The target is a PepSY domain-containing protein from Rhodobacterales.

Target sequence: MRKLTLAVLLAAAPLMAFAEGDMIAVDSELGTTEEAVQAKLVEMGYEVRKMDMEGGMIEAYAVKGDQMLEVYVSPETGMVTKVGED

Starting antibody Fv, with VH and VL each numbered sequentially: VH: QVQLVQSGAEVKKPGSSVKVSCKASGYTFTTYGIHWVRQAPGQGLEWIGWIIPLVGYTEYNEKFKGKATITADESTNTAYMELSSLRSEDTAVYYCARLGTDVGLDYWGQGTLVTVSS VL: DIQMTQSPSTLSASVGDRVTITCRSSQSVYFSENRNFLEWYQQKPGKAPKLLIYKASSLQSGVPARFSGSGSGTEFTLTISSLQPDDFATYYCFQDKNKPYTFGQGTKVEVK

Folding the sequences together gives this model.
Amino acid sequence: MRKLTLAVLLAAAPLMAFAEGDMIAVDSELGTTEEAVQAKLVEMGYEVRKMDMEGGMIEAYAVKGDQMLEVYVSPETGMVTKVGED
Amino acid sequence: QVQLVQSGAEVKKPGSSVKVSCKASGYTFTTYGIHWVRQAPGQGLEWIGWIIPLVGYTEYNEKFKGKATITADESTNTAYMELSSLRSEDTAVYYCARLGTDVGLDYWGQGTLVTVSS
Amino acid sequence: DIQMTQSPSTLSASVGDRVTITCRSSQSVYFSENRNFLEWYQQKPGKAPKLLIYKASSLQSGVPARFSGSGSGTEFTLTISSLQPDDFATYYCFQDKNKPYTFGQGTKVEVK
């Protein structure tokens, strides 16, 4: 378990997980519409800077702290299919 | 029609505090960031910080940490900025603005003049 | 921090002139293949700034077509093709890519 790493008290997630530390990765569920994806990102503390349909996918670009996040979400499954890099 | 309406001008003494309000209408208040910008007399524009009203998340320009506190009240669609320990150099017009998705600061409040003098 | 430098600081012009204002950022404001986080704002005395151009070259709704923006990365230009009386104002570029977000120092366009 991650907690086996005592982590609640020290946020035991690895540094790589902190680089993804937004808790958003391929297969994260955000929603099936631009509105739902935006709402979910805002709930997670992101300011959404772009929402668009790109190549049949929902493309979102959002910022939180020093992190810039670009994700692609399937409108059919509501799941992240790709995460862009800063 | 999106509108941001700010509270009226304030005259304050050094060492006091002031709280400026920014009431939003015409859009879904909770899902857009509200940004604060200041302009000292005869000077340019300077970004202070912002808030996501839905969750209360804030970020500040390091220059204004400890000086400015940004909050929001979902029930009244109002954002606030409090400036503490006022000094004469805090005299400025303070603006709130909404950052539009895929745009920029597309709607601005009318500005609130805060004057700090002895 | 990204510094934004405008030139000129003041520009004297007549109605009908073509006006060009430049903005240079100390770091690229480009992110992703389709976006420069660069806007232009107009401000008249006693008034809030007004958005003119976003994404470096996209014209905001309600802004006259005589305004245009160009550039990418670190160098940007605002052009007024034929200056009108309503265009005497101060113009600011602004980057909202990296915090702290920063404005240029401004360019005042005034009557010659």

Every structure here is computed, and every effect on binding is judged from those predicted complexes rather than measured.

The first design carries two swaps, VH D102H/VL F31W. In the starting antibody, VH Asp102 forms a backbone-to-backbone hydrogen bond with target Arg49 and rests against Lys50, while VL Phe31 lies on target Tyr61, Met68, Glu85 and Asp86. The modelled interface deteriorates sharply, and the starting antibody remains the current lead. Neither new residue can be placed reliably. The bulkier rings may be hard to accommodate, but the loss cannot be assigned to either one.

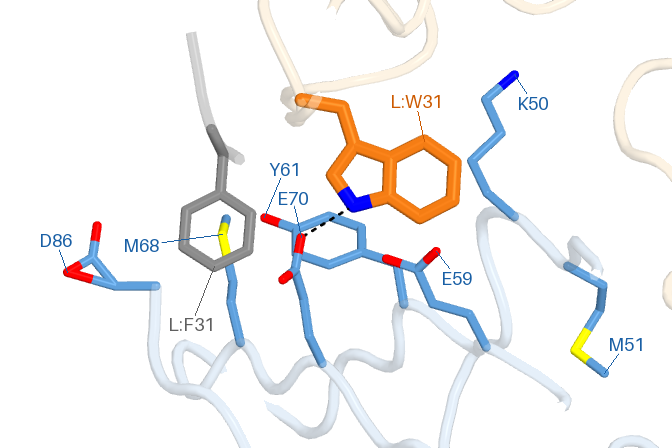
VL F31W, with the old side chain in gray, the new one in orange, and target residues including Tyr61, Met68 and Asp86 in blue. Here and below, any dashes link polar atoms that lie close in one sampled model; the text goes by what most predictions agree on, which may be fewer bonds.

Next comes VL E33D/R35Y. VL Glu33 has no stable contact with the target, and VL Arg35 only grazes target Arg49. The result is a large predicted gain, and this design becomes the current lead. VL Tyr35 hydrogen-bonds to the backbone of target Arg49 and packs against Lys50 and Tyr61. VL Asp33 hydrogen-bonds to target Tyr61, although it sits near the target's acidic Glu54, Glu59 and Glu70. Trading a positive charge for an aromatic ring beside a basic patch plausibly helps, but the two swaps share the credit.

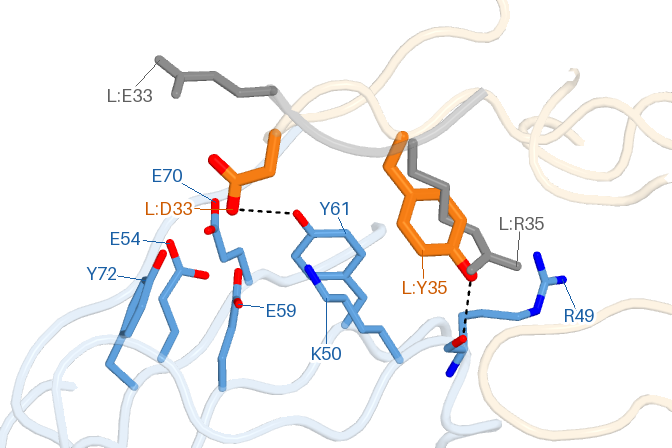
VL E33D/R35Y with target Arg49, Lys50, Tyr61 and nearby glutamates.

VL N34D places a negative charge between those two positions, where the asparagine makes no lasting target contact. The ranking is essentially unchanged, and the swap is not kept. The aspartate also stays clear of the target, which probably explains the indifference.

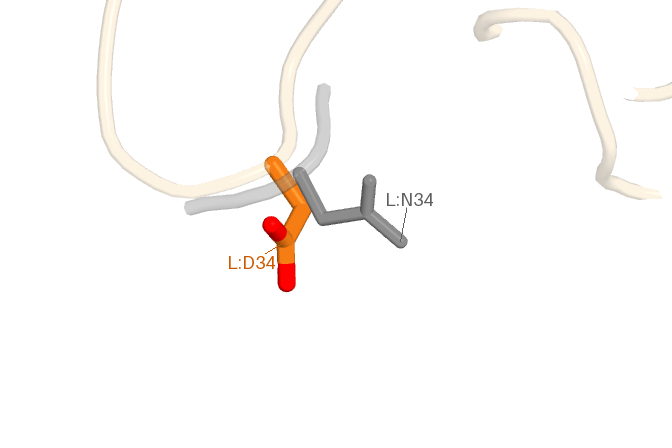
VL N34D, with no target residue near enough to be drawn.

VH D102T replaces the aspartate that pairs with the backbone of target Arg49 and leans on Lys50. This design ranks far lower than the current lead. Threonine keeps both contacts and adds a hydrogen bond to the backbone of target Met51, which VH Thr101 now also touches. The contacts alone therefore do not explain the loss. One possibility is that a negative charge is valuable beside the target's Arg49 and Lys50, even without a salt bridge.

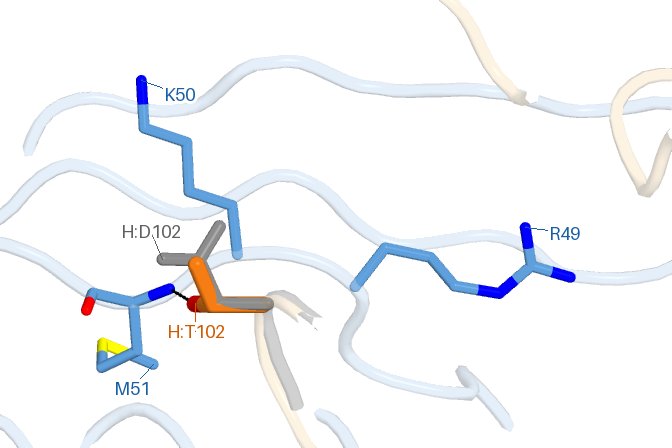
VH D102T beside target Arg49, Lys50 and Met51.

In the current lead, VL Phe31 spreads across target Tyr61, Met68, Leu69, Glu70 and Asp86, and VL F31E exchanges its ring for a carboxylate. A large predicted loss follows. Glutamate retains only the Tyr61 contact. Among other shifts, VL Ser32 gains a hydrogen bond to target Tyr61, while VL Lys97 loses its salt bridge with target Asp86. The likely cost is twofold: broad nonpolar packing disappears, and a negative charge arrives among acidic target residues.

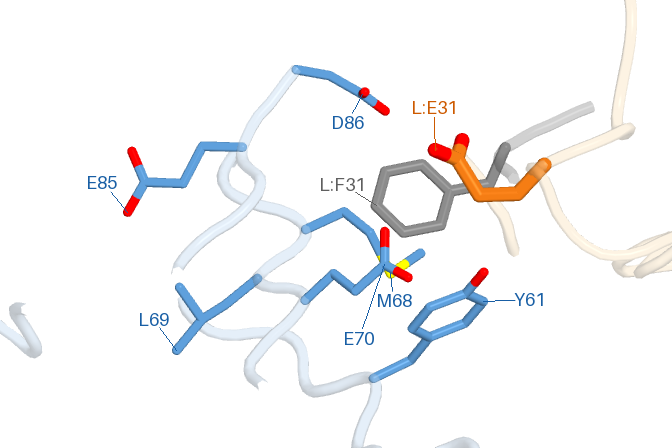
VL F31E facing target Tyr61, Met68, Leu69, Glu70, Glu85 and Asp86.

The next design is VH T31P/VL N98K. VH Thr31 just brushes target Gln38 and Val42, and VL Asn98 has no consistent partner on the target. The modelled interface improves, so both swaps enter the current lead. VH Pro31 packs against target Val42, whereas VL Lys98 still finds no partner. VH Tyr57 gains contact with target Gly45, while VH Leu54 and Glu59 lose their packing on target Glu43 and Gly65, respectively. Proline may offer a compact nonpolar surface and a stiffer loop, though the lysine could contribute indirectly.

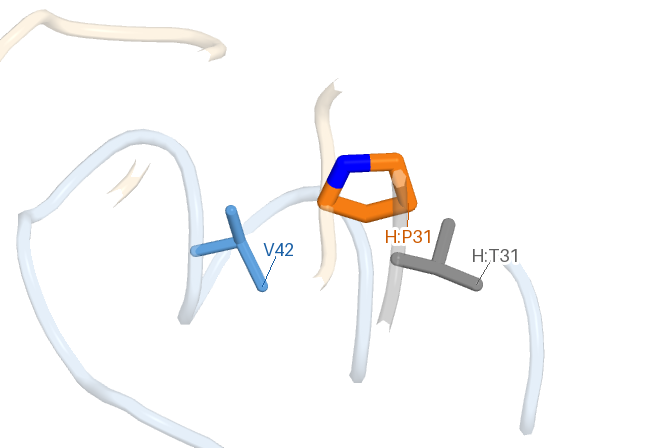
VH T31P next to target Val42.

VH D102E lengthens the acidic residue that lies along target Arg49 and Lys50. It ranks about level with the current lead, and aspartate stays. Glutamate preserves the backbone hydrogen bond and the Lys50 packing, though VH Thr101 loses its hydrogen bond to target Gln38. Set beside the threonine result, this suggests that charge matters more here than exact length.

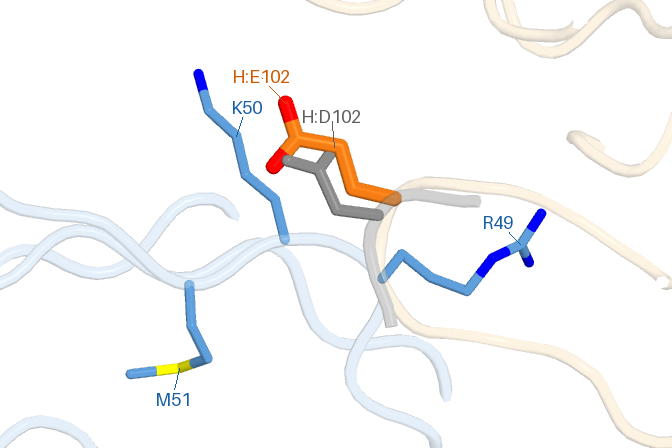
VH D102E alongside target Arg49, Lys50 and Met51.

With VH P31Q, the proline resting on target Val42 gives way to a flexible, polar side chain. The design ranks lower. Glutamine only skims target Gln38, Ala39 and Val42, and the return of the VH Leu54 and Glu59 packing does not make up for the change. This supports a role for proline, perhaps through its fit on the helix or its restraint of the loop.

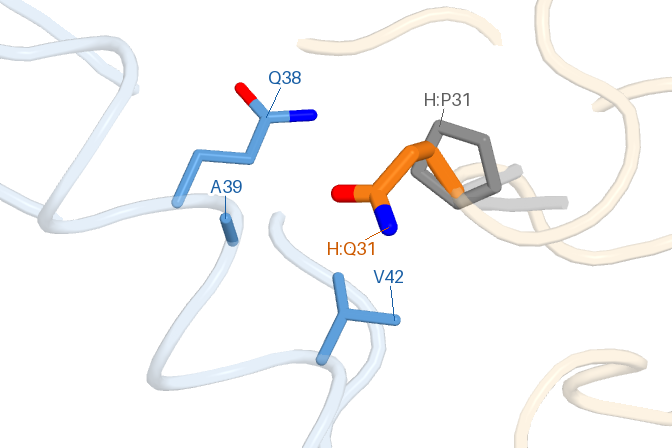
VH P31Q near target Gln38, Ala39 and Val42.

VH Val55 sits against Glu43 on the same target helix, and VH V55L enlarges it by one carbon. The outcome is a predicted loss. Leucine makes only glancing contact with target Val42, Glu43 and Gly45, and VH Tyr57 comes away from target Lys64. The longer side chain seems to fit less snugly and may disturb the rest of its loop.

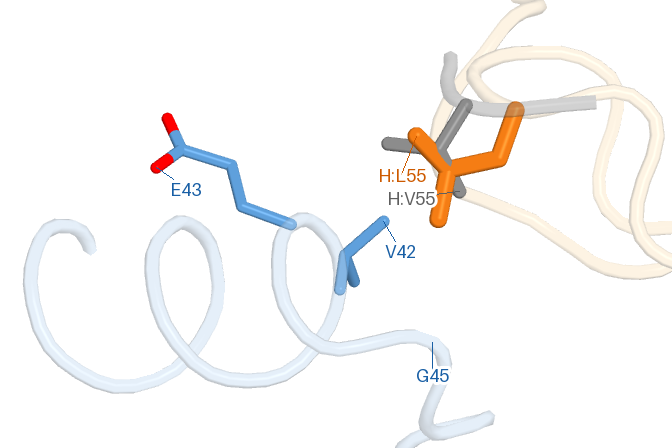
VH V55L with target Val42, Glu43 and Gly45.

VH D102T/VL F31L alters both the aspartate beside target Arg49 and Lys50 and the phenylalanine covering the patch around target Tyr61 and Met68. The modelled interface deteriorates greatly. VH Thr102 hydrogen-bonds to the backbones of target Arg49 and Met51 but no longer packs against Lys50. VL Leu31 reaches target Tyr61 and Asp86, giving up Met68, Leu69 and Glu70. Leucine appears to cover less surface than the ring, but the threonine swap was already very costly alone, so leucine's own effect is uncertain.

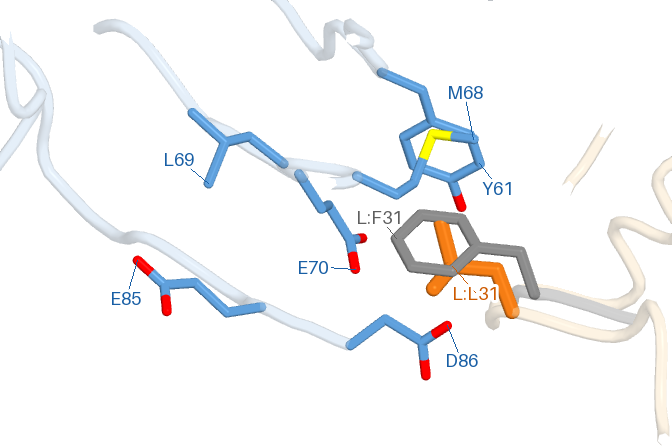
VL F31L opposite target residues including Tyr61, Met68, Glu70 and Asp86.

VH I52N puts an amide in place of an isoleucine that packs against Gly45 and Tyr46, in the target loop between helix and strand. This design ranks far higher and becomes the current lead. VH Asn52 hydrogen-bonds to the backbones of target Val42, Gly45 and Tyr46 while staying packed against Gly45. The backbone of VH Gly33 gains a hydrogen bond to target Glu47, and VH Leu54 and Glu59 recover their packing, although VH Pro31 leaves target Val42 and VH Tyr57 leaves target Gly45. The target loop probably exposes backbone polar groups that isoleucine can only cover and asparagine can satisfy.

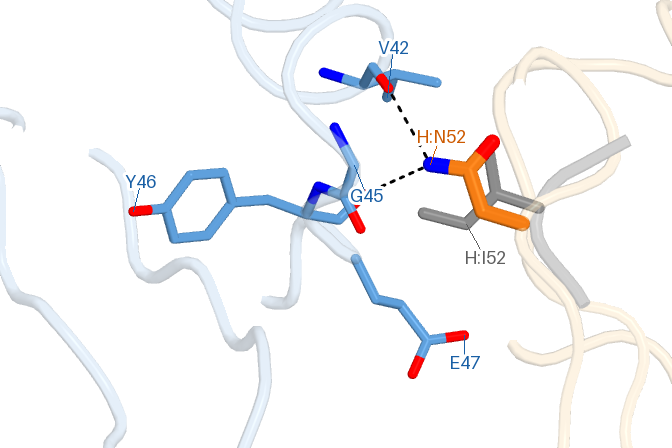
VH I52N among target Val42, Gly45, Tyr46 and Glu47.

In VH Y32E/VL K97V, the outgoing tyrosine lightly touches target Gln38, and the outgoing lysine forms a salt bridge with target Asp86. There is no clear predicted gain or loss, and neither swap is carried forward. VH Glu32 makes no stable contact, VL Val97 merely grazes target Met68, and the bond from VH Gly33 to target Glu47 disappears. Unless the swaps offset each other, that salt bridge seems to add little, as is common for charge pairs exposed to water.

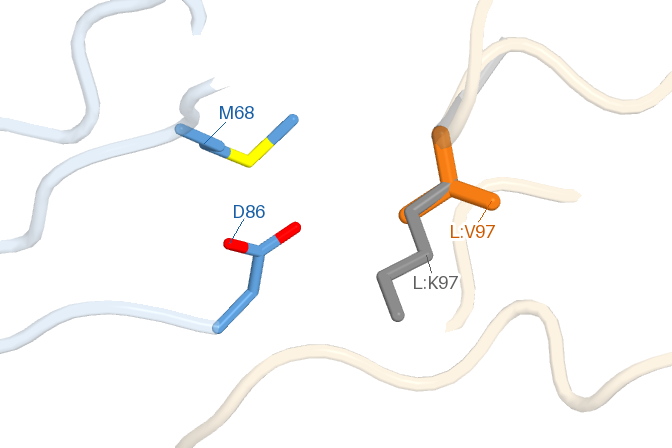
VL K97V near target Met68 and Asp86.

Consider next VH L99P/VL Y35R. VH Leu99 lies against target Glu47 and Arg49, while VL Tyr35 bonds to the backbone of target Arg49 and packs against Lys50 and Tyr61. The pair ranks below the current lead. VH Pro99 scarcely reaches target Glu47, VL Arg35 keeps only target Tyr61, and VH Thr101 loses its contacts with target Gln38 and Val48. Proline may distort its loop, and arginine returns a positive charge to a basic neighbourhood; either could account for the drop.

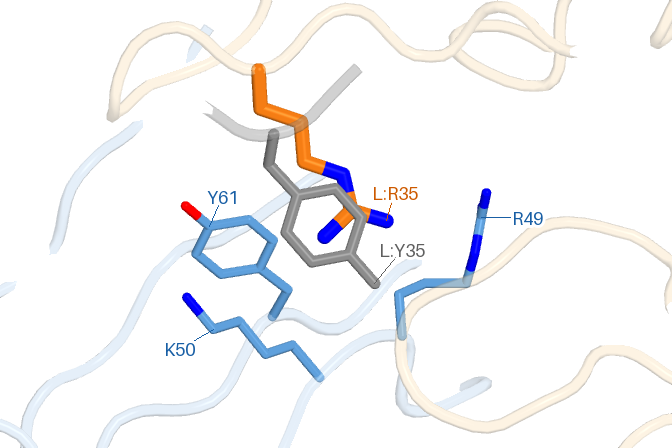
VL Y35R with target Arg49, Lys50 and Tyr61.

VH Y32F/V55Y removes the hydroxyl from a tyrosine that skims target Gln38 and installs a ring where valine meets target Glu43. Here the modelled interface deteriorates. VH Phe32 remains at the fringe of target Gln38, while VH Tyr55 packs against target Gly45 instead of Glu43. VL Asp33 also ends up near the like charge of target Glu70. The added bulk at VH position 55 is the likelier cause, though this pair cannot establish that.

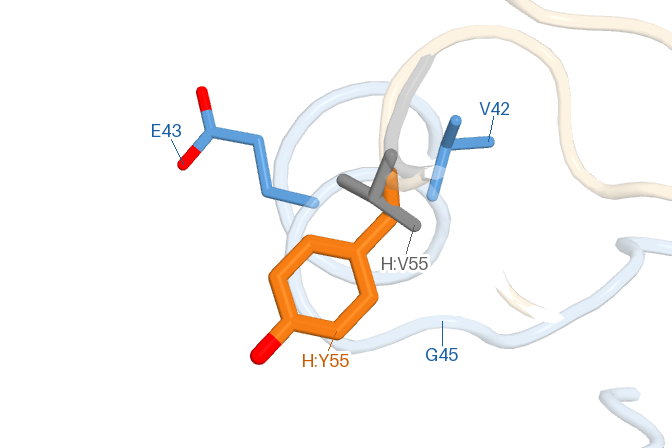
VH V55Y in the double swap, with target Val42, Glu43 and Gly45.

VH V55Y alone separates out the change to the valine on target Glu43. It too gives a predicted loss. This time tyrosine keeps the Glu43 contact, so the contacts offer no clear explanation. Since leucine and tyrosine both rank below valine, the position appears to prefer a small, beta-branched side chain.

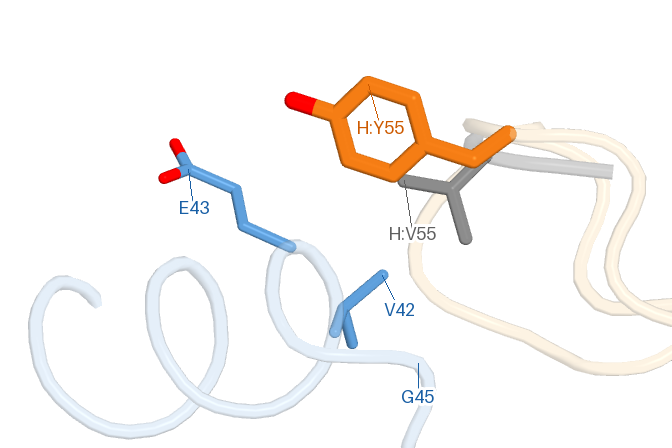
VH V55Y as a single swap, with target Val42, Glu43 and Gly45.

VH L99M substitutes an unbranched nonpolar chain for the leucine against target Glu47 and Arg49. The ranking hardly moves, and leucine is retained. Methionine touches the same residues, although VH Thr101 loses its packing against target Val48. Either hydrophobic side chain seems able to fill this space.

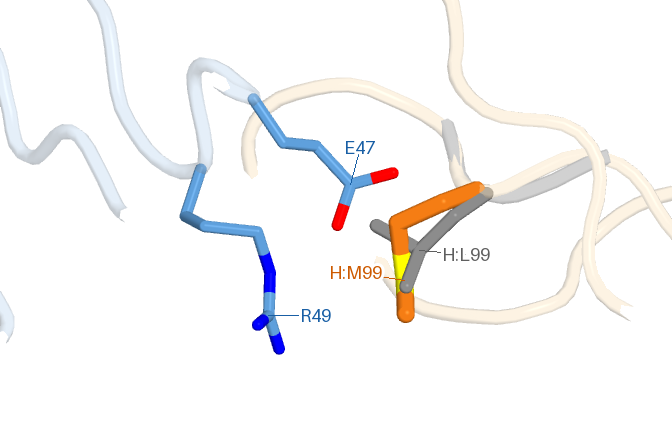
VH L99M against target Glu47 and Arg49.

VL D96N neutralizes an aspartate that engages target Arg49 through a salt bridge, packing and a hydrogen bond from its own backbone. The modelled interface holds steady, and the current lead stands. Asparagine loses the salt bridge but keeps the backbone bond and the packing. Elsewhere, VH Gly33 loses its bond to target Glu47, and VH Thr101 its packing on target Val48. The charge at VL position 96 looks dispensable, perhaps because other binder residues also hold the arginine.

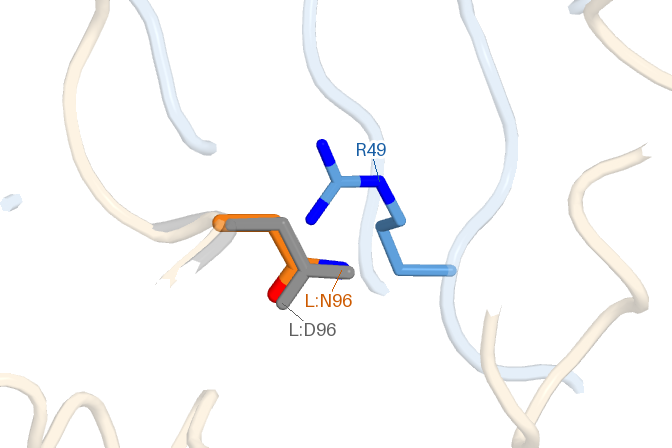
VL D96N beside target Arg49.

VL S32L replaces a serine that hydrogen-bonds to target Glu70 and, through its backbone, to target Tyr61. This design ranks about the same and is not adopted. Leucine keeps the backbone bond and packs against Glu70, so the new packing may roughly offset the lost hydrogen bond.

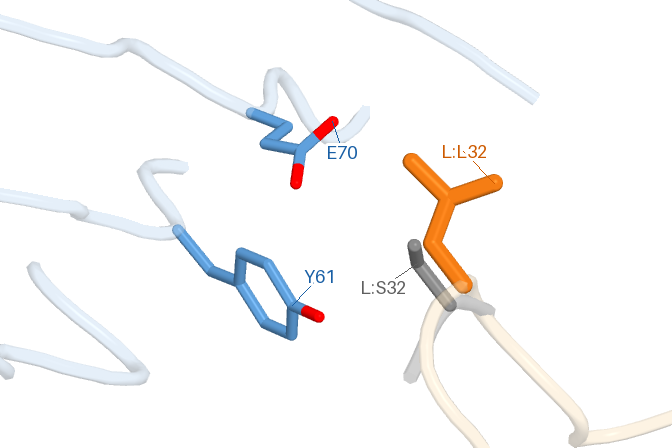
VL S32L with target Tyr61 and Glu70.

The best design overall is the current lead, which carries VH T31P/I52N and VL E33D/R35Y/N98K. It ranks far higher than the starting antibody, and its interface is predicted with confidence.

Final sequence: VH: QVQLVQSGAEVKKPGSSVKVSCKASGYTFTPYGIHWVRQAPGQGLEWIGWINPLVGYTEYNEKFKGKATITADESTNTAYMELSSLRSEDTAVYYCARLGTDVGLDYWGQGTLVTVSS VL: DIQMTQSPSTLSASVGDRVTITCRSSQSVYFSDNYNFLEWYQQKPGKAPKLLIYKASSLQSGVPARFSGSGSGTEFTLTISSLQPDDFATYYCFQDKKKPYTFGQGTKVEVK

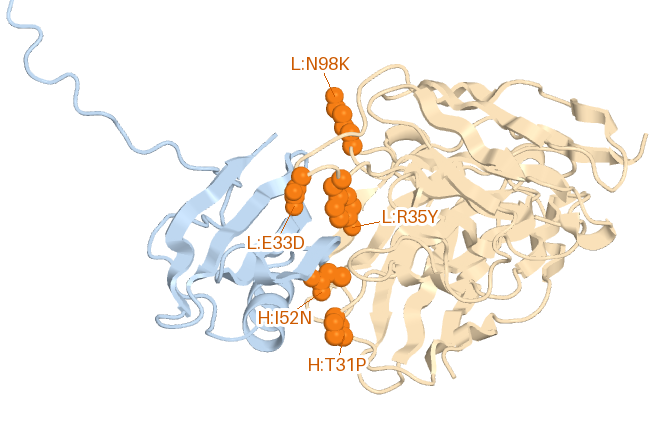
The whole final complex, with the target in pale blue, the binder in pale orange and the side chains that differ from the start as orange spheres.

The predictions favor a binder that satisfies the target's backbone from Val42 to Arg49. The clearest case is VH position 52, where asparagine far outranks isoleucine against the Gly45 and Tyr46 loop. Along the following strand, VH His35, Trp50 and Leu99 surround target Glu47, while VL Tyr35, Phe37, Asp96 and Tyr101 gather around target Arg49. VH position 102 pairs with that strand and is best kept acidic, as aspartate or glutamate, and VH position 99 accepts leucine or methionine.

Around target Tyr61, the models favor aromatic packing from VL Phe31 and from VL Tyr35, the latter in combination with VL Asp33, which forms a salt bridge with target Lys50 in the final complex. Near the target helix, they prefer compact residues: proline at VH position 31 and valine at VH position 55.

The predictions argue against losing the acid at VH position 102, placing an acid at VL position 31, enlarging VH Val55, or combining proline at VH position 99 with arginine at VL position 35. They tolerate the swaps tried at VL positions 32, 34, 96 and 97, even where a salt bridge is lost. Backbone hydrogen bonds, close fit and suitable local charge appear to matter more to predicted binding than simply adding contacts.